Designing a minibinder for the sigma factor SigI

How can a small protein fit a surface that mixes greasy side chains with charged and polar groups? That is the problem posed by this site on SigI, an RNA polymerase sigma factor from Bacillota. All structures and outcomes here are computed, so experiments might show something different.

Target sequence: MTLEQYTALYLNQARNGDTQVREELLASAKPFIQGTCIKVCNRPLEWGRDDELSIGLMAFNEAIDRFAEEKNIPFLGFARLVIKSRLSDHFRKESRHRHQPLEYQVADHAPVQHETAQAWEKYMQEAEMQERQEEVLEFQKELAQYGISVSELVDASPKHRDSRENLISVARLVAETTSLMEQLLRTGRLPVKELALASGLHRKTLEKGRRYIIAMSILLYHRDRFIYLFSYLKLTGWSEGKGGSNYGKG

Starting binder, with two helices and 63 residues: NKDEIYEKGFKKGKKELEKYMKELEKLVDSGDESDDTKAKKKELTNLIQEKQIKIIFTPPEDQ

The two are predicted to dock like this:
């Protein structure tokens, strides 16, 4: 079960006082927390050695309690922002400590950037916007390795809902099948013959949709990295959706 | 029918994207570095990115 799936099922139980579920959620989140902290710190980090991971764990725990579902942000996107915010506070505190008199020291227990709930909300909205933009740039960079631009992908996007759902269903098969995904990553080519057999779609359909399938496969394979982009697929109902399986039976 | 509504929304979305791209190109070509122009370029860049993502990932009529 992926962290995204686990949070979708159990976040509210953890928030409502189920200590066992909360501990299991925190344990399952350790790779996500570590990856986030390594990216911020730009160096390897290890559990039990590096304080930054403890900061990240406490930040994730805070995010469980502070998450507001009505804000239309995916939980893991919110959690990542809280982790980054707490790490930034930590680094700012460490930097000031080296250069500041003891009397000038700022309180360590509060976000020093924001005095009110309104100021905190504005900060989080701006940080979310920046994270969405950076995520798209990273996705563009991944696609470029396959000779695919985002402009090309716009043009290659299926015009019809059924066609779109069929191609996403194929991309899910690629991302979830280790041998197929490894072949795509290694060769940069879609295994069209194998996919035609597995999906029941014609090779011509798969070849015509190959850019879209590759892009969605990359997104789905790296869903913990492309949190906001993946959340668009959840809003369409694809991620666990019934419509994705219809043509596979055909 | 549903396929016609979907396709019409897709075409409308692409036309809006092209409009934003042309507007950004004009601002870039102007060479104007005023604060108002910089803010407009940033706004257009965000609109372009957001529209591209919506076209790729979600149905146009749901946007």
């Amino acid at each position: 079960m992926t962290l995204e799936q686990y949070t979708a099922l159990y976040l509210n139980q953890a928030r409502n006082g189920d200590t066992q579920v909360r501990e299991e959620l925190l344990a399952s989140a350790k790779p996500f927390i570590q990856g986030t902290c390594i990216k911020v710190c730009n160096r390897p980090l290890e559990w039990g050695r590096d304080d930054e991971l403890s900061i990240g764990l406490m930040a994730f725990n805070e995010a469980i309690d502070r998450f507001a579902e009505e804000k239309n942000i995916p939980f893991l996107g919110f959690a990542r922002l809280v982790i980054k915010s707490r790490l930034s506070d930590h680094f700012r505190k460490e930097s000031r400590h080296r250069h500041q008199p003891l009397e000038y020291q700022v309180a360590d227990h509060a976000p020093v950037q924001h005095e009110t709930a309104q100021a905190w909300e504005k900060y989080m909205q701006e940080a979310e916007m920046q994270e969405r933009q950076e995520e798209v740039l990273e996705f563009q960079k991944e696609l470029a390795q396959y000779g695919i631009s985002v402009s090309e992908l716009v043009d290659a996007s299926p015009k019809h809902r059924d066609s779109r759902e069929n191609l996403i269903s194929v991309a899910r098969l690629v991302a979830e099948t280790t041998s197929l995904m490894e072949q795509l990553l290694r060769t940069g080519r879609l295994p069209v013959k194998e996919l035609a057999l597995a999906s029941g779609l014609h090779r011509k359909t798969l070849e015509k949709g190959r850019r879209y399938i590759i892009a969605m496969s990359i997104l789905l394979y790296h869903r913990d990295r492309f949190i906001y982009l993946f959340s668009y697929l959840k809003l369409t109902g694809w991620s666990e959706g019934k419509g994705g399986s219809n043509y596979g039976k055909g | 029918n549903k396929d016609e509504i979907y396709e019409k929304g897709f075409k409308k979305g692409k036309k809006e994207l092209e409009k934003y791209m042309k507007e950004l190109e004009k601002l870039v070509d102007s060479g104007d570095e005023s604060d108002d122009t910089k803010a407009k370029k940033k706004e257009l860049t965000n609109l372009i990115q957001e529209k591209q993502i919506k076209i790729i990932f979600t149905p146009p009529e749901d946007q």

Each mutant adds swaps to the incumbent, the best binder so far, and is compared with it. Swaps carry forward only when the mutant takes its place.

1. Binder I55 and I56, in helix 2, touch target V154 and hydrogen-bond to R164 through their backbones. I56 also meets target L153 and Y212. Do I55L and I56M damage the interface? Prediction: Yes, binding likely suffers greatly. The mutant cannot be placed reliably. Both swaps stay hydrophobic, so shape may matter.

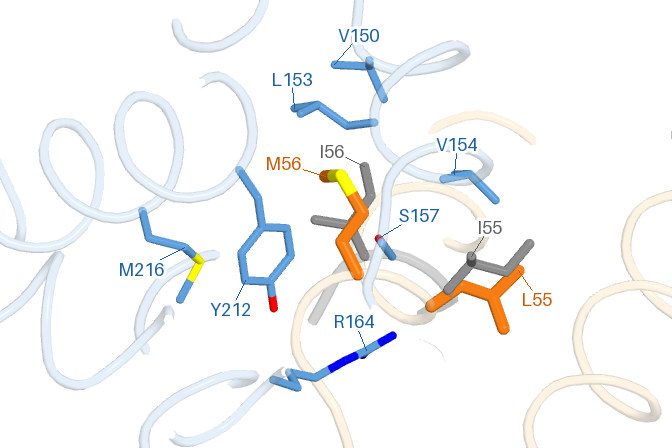
I55L and I56M (old side chains gray, new orange) near target L153, V154 and Y212 (blue). The close-ups each come from a single predicted structure, whose polar contacts are dashed; the description keeps to bonds found in a majority of the models.

2. Binder E18 and E50 have no steady target partners. Do E18K and E50P hurt or help binding? Prediction: They hurt. K18 forms a salt bridge with target D155, but the binder shifts and its Y6 loses packing against target K159, H160 and R161. Proline may distort helix 2.

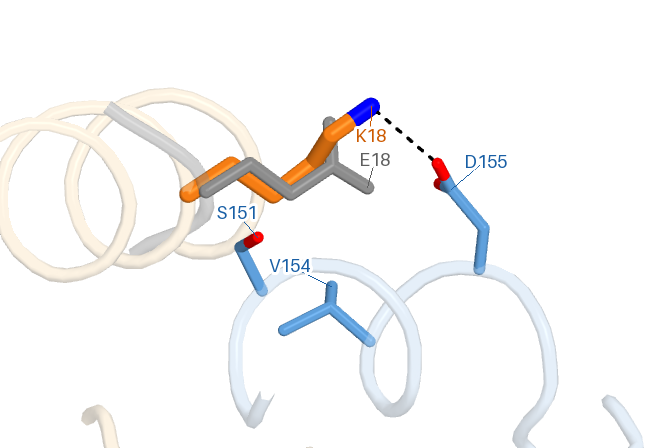
E18K near target S151, V154 and D155, with the old binder overlaid on the new pose.

3. Binder I55 and I56 both rest against target V154. Would you expect I55F and I56L to destabilise the complex? Prediction: No, stability likely stays about the same. Both retain V154, and L56 keeps its backbone bonds to target R164 and Y212. Leucine seems an adequate stand-in at 56.

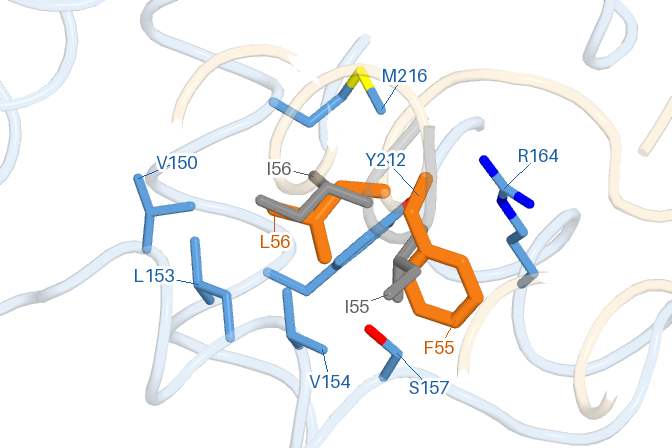
I55F and I56L near target V154, R164 and Y212.

4. Binder I56 touches target L153 and V154, while binder F57 nestles among target F139, M216, L219, L229, Y232 and L233. Say we introduce I56N and F57W: gain, loss or no real change in binding? Prediction: A large loss. No dependable placement emerges. Asparagine may be too polar here, tryptophan too bulky, or both.

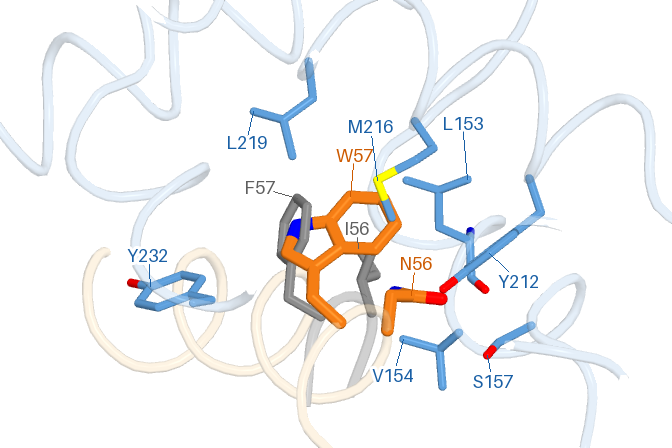
I56N and F57W near target L153, M216, L219 and Y232.

5. Binder F10, in helix 1, touches target K159; binder K51 has no steady partner. Do F10R and K51I damage the interface? Prediction: No, they likely benefit binding, and this mutant becomes the incumbent. R10 hydrogen-bonds to the target backbone at V154, S157 and P158, while I51 stays unengaged. Arginine suits exposed carbonyls, though neither swap is tested alone.

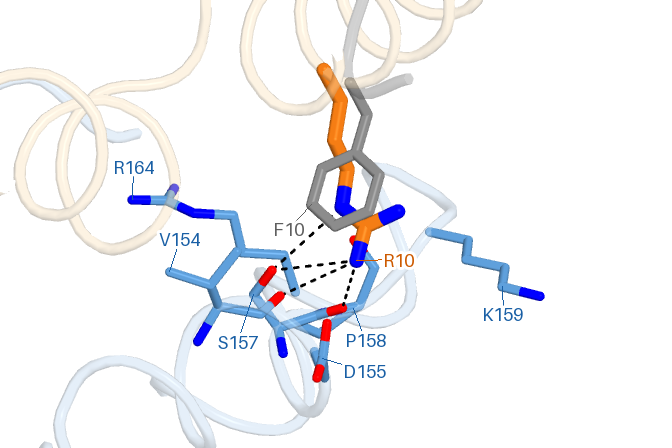
F10R near target V154, S157, P158 and K159.

6. Binder N1 and D62, at opposite ends of the chain, make no lasting target contact. Do N1S and D62N hurt or help binding? Prediction: Neither. N62 hydrogen-bonds to the backbone of target L235, but a bond from a presumably mobile tail may be worth little.

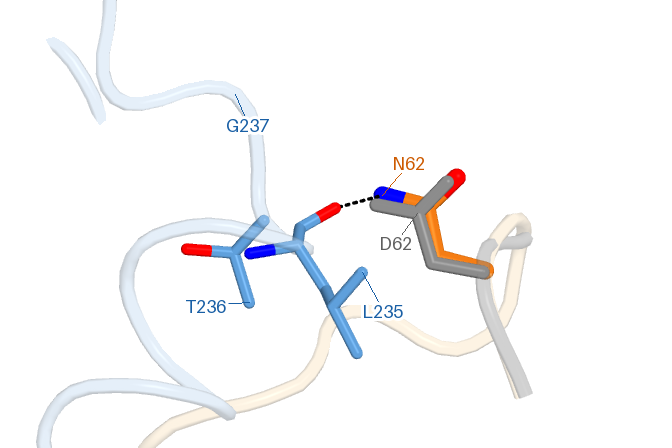
D62N near target L235, T236 and G237.

7. Binder K2 lies against the like-charged target R161, and binder I56 against target L153 and V154. Would you expect K2S and I56F to destabilise the complex? Prediction: Yes, likely severely. The model finds no convincing arrangement. Crowding by the ring at 56 may outweigh any relief from charge repulsion.

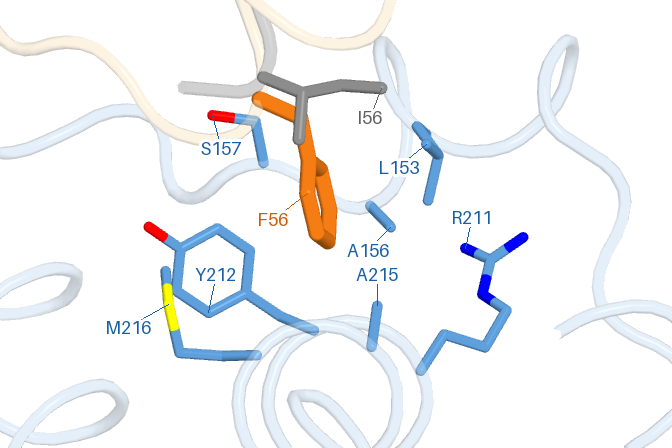
I56F near target L153, Y212 and M216.

8. Binder E7 hydrogen-bonds to target H160, and P59, in the binder's tail, touches target R164 and T236. With E7V and P59E, is there a gain, a loss or no real change in binding? Prediction: No real change. V7 loses the hydrogen bond. E59 pairs with target R161 but approaches the negative E165, so the effects may cancel.

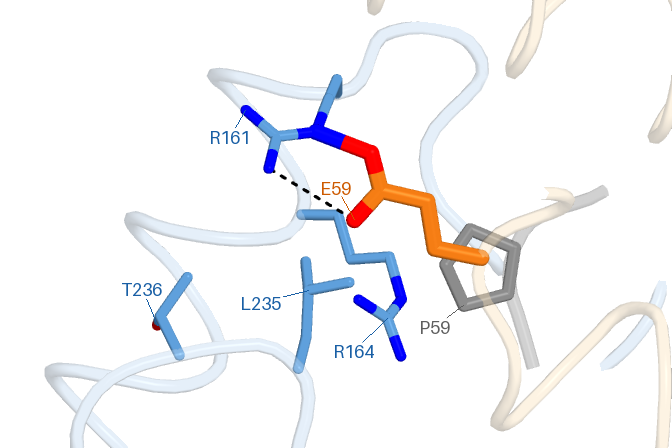
P59E near target R161, R164 and T236.

9. Binder M21 has no steady partner, and T58, just past helix 2, grazes target R164 and Y232. Do M21F and T58G damage the interface? Prediction: No, binding likely improves, giving a new incumbent. The G58 backbone hydrogen-bonds to target Y232, while F21 makes no lasting contact. Glycine may let the tail turn more easily, although F21 could contribute indirectly.

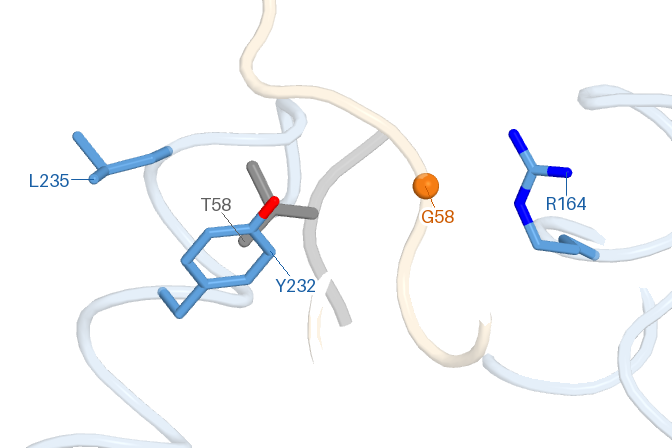
T58G near target R164, Y232 and L235.

10. Binder Q49 touches target V136 and hydrogen-bonds to the Q133 backbone; binder I55 meets target V154. Do Q49K and I55F hurt or help binding? Prediction: They hurt badly. K49 has no steady partner, whereas F55 preserves its position's contacts. Since mutant 3 tolerates I55F, losing the glutamine is the likelier cause.

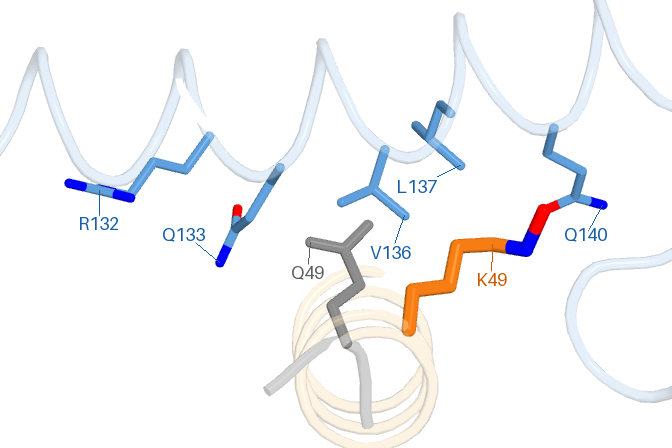
Q49K near target R132, Q133 and V136.

11. Binder E50 is unengaged, and binder P59 brushes target R164, Y232 and T236. Would you expect E50Y and P59Y to destabilise the complex? Prediction: Yes, likely by a wide margin. Neither tyrosine settles against the target, and binder D3 and K42 lose hydrogen bonds to it. The contacts do not reveal which swap is responsible.

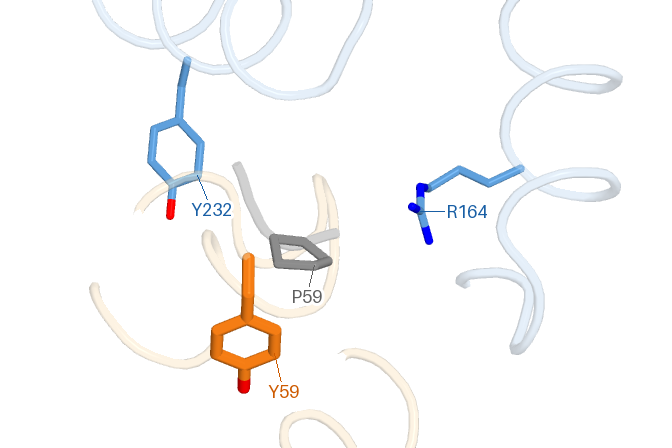
P59Y near target R164 and Y232.

12. Binder P59 makes only light contacts, while E61 forms a salt bridge with target R161 and a backbone bond with L235. Say we introduce P59Y and E61D: gain, loss or no real change in binding? Prediction: Loss. Y59 merely skims target T236, and D61 disengages. Aspartate may be too short to keep the bridge.

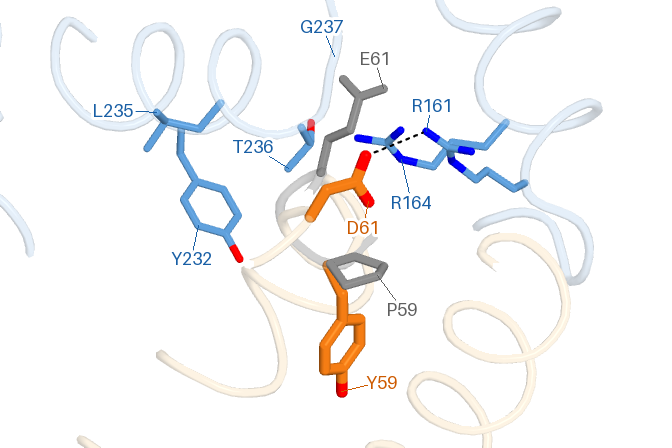
P59Y and E61D near target R161, L235 and T236.

13. Binder I55 touches target V154 and bonds to S157 through its backbone; binder P59 grazes target R164, Y232 and T236. Do I55F and P59Y damage the interface? Prediction: No, binding likely benefits, and this mutant becomes the incumbent. The binder shifts, and F55 adds a backbone bond to target R164. Y59 lies against target R161, R164, E165 and K234, hydrogen-bonding to the K234 backbone. Both swaps also appear in losing mutants, so their value probably depends on accompanying changes and the new pose.

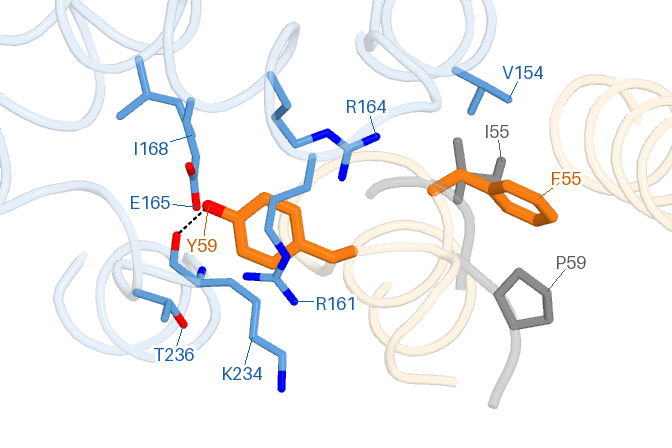
I55F and P59Y near target V154, R164 and K234, with the old binder overlaid on the new pose.

14. Binder T45, in helix 2, touches target M129, R132 and Q133; binder I56 still meets target L153 and V154. Do T45S and I56S hurt or help binding? Prediction: They hurt greatly. S45 retains only Q133, and S56 loses V154 while gaining a hydrogen bond to target S157. That bond probably cannot repay the lost nonpolar contact.

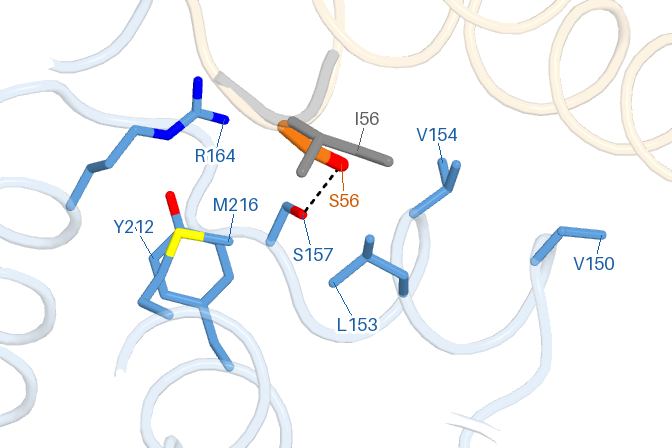
I56S near target L153, V154 and S157.

15. In helix 1, binder D3 forms a salt bridge with target K159, and binder L24 touches target Q133 and L137. Would you expect D3G and L24I to destabilise the complex? Prediction: Yes, likely severely. Both positions disengage, the binder shifts, and its R10 and K14 lose packing against target V154. Glycine and the beta-branched isoleucine may also unsettle the helix.

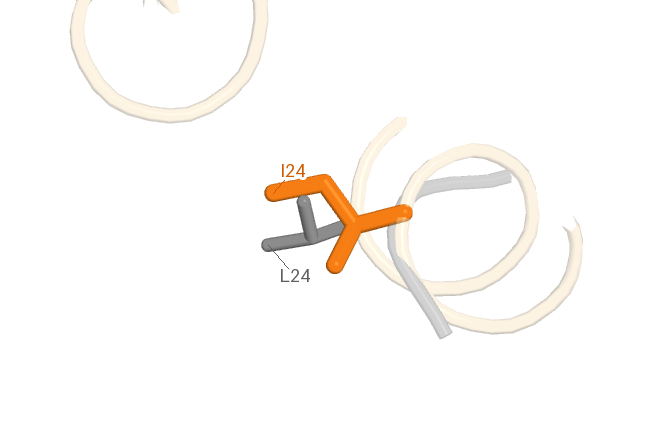
L24I, with the old binder overlaid on the new pose and no target residue close enough to draw.

The best design is mutant 13, carrying F10R, M21F, K51I, I55F, T58G and P59Y. It is predicted to be far better than the start, with a confidently modelled interface.

Final sequence: NKDEIYEKGRKKGKKELEKYFKELEKLVDSGDESDDTKAKKKELTNLIQEIQIKFIFGYPEDQ

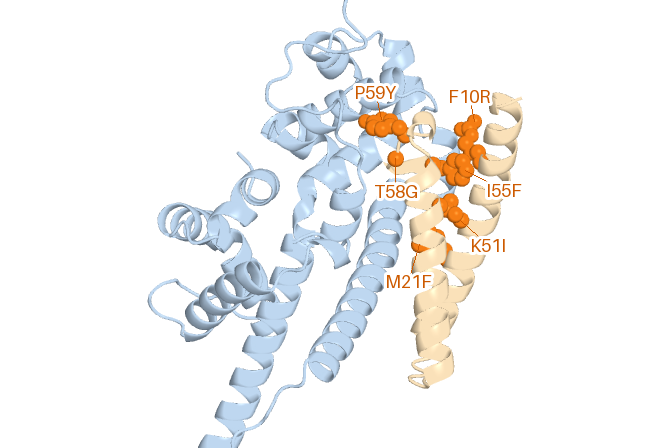
The final complex, with the target pale blue, the binder pale orange and side chains that differ from the start as orange spheres.

What does this target want? The predictions favor a hydrophobic anchor at the end of binder helix 2: isoleucine or leucine at 56 against target L153 and V154, and phenylalanine at 57 among target M216, L219, L229, Y232 and L233. Binder F21, L24, T45 and Q49 cover the target helix running through M129 to Q140, with Q49 supplying hydrogen bonds.

Around that anchor, they favor binder R10 and K14 near target V154 and D155, an acidic binder residue 3 facing target K159, and glycine at binder 58. Binder Y59 fares well alongside F55. Because swaps come in pairs, individual preferences remain inferences. With that caution, the predictions argue against polar, aromatic or methionine side chains at binder 56, lysine at 49, proline within helix 2, and swaps that give up the contacts at 3, 24 or 45.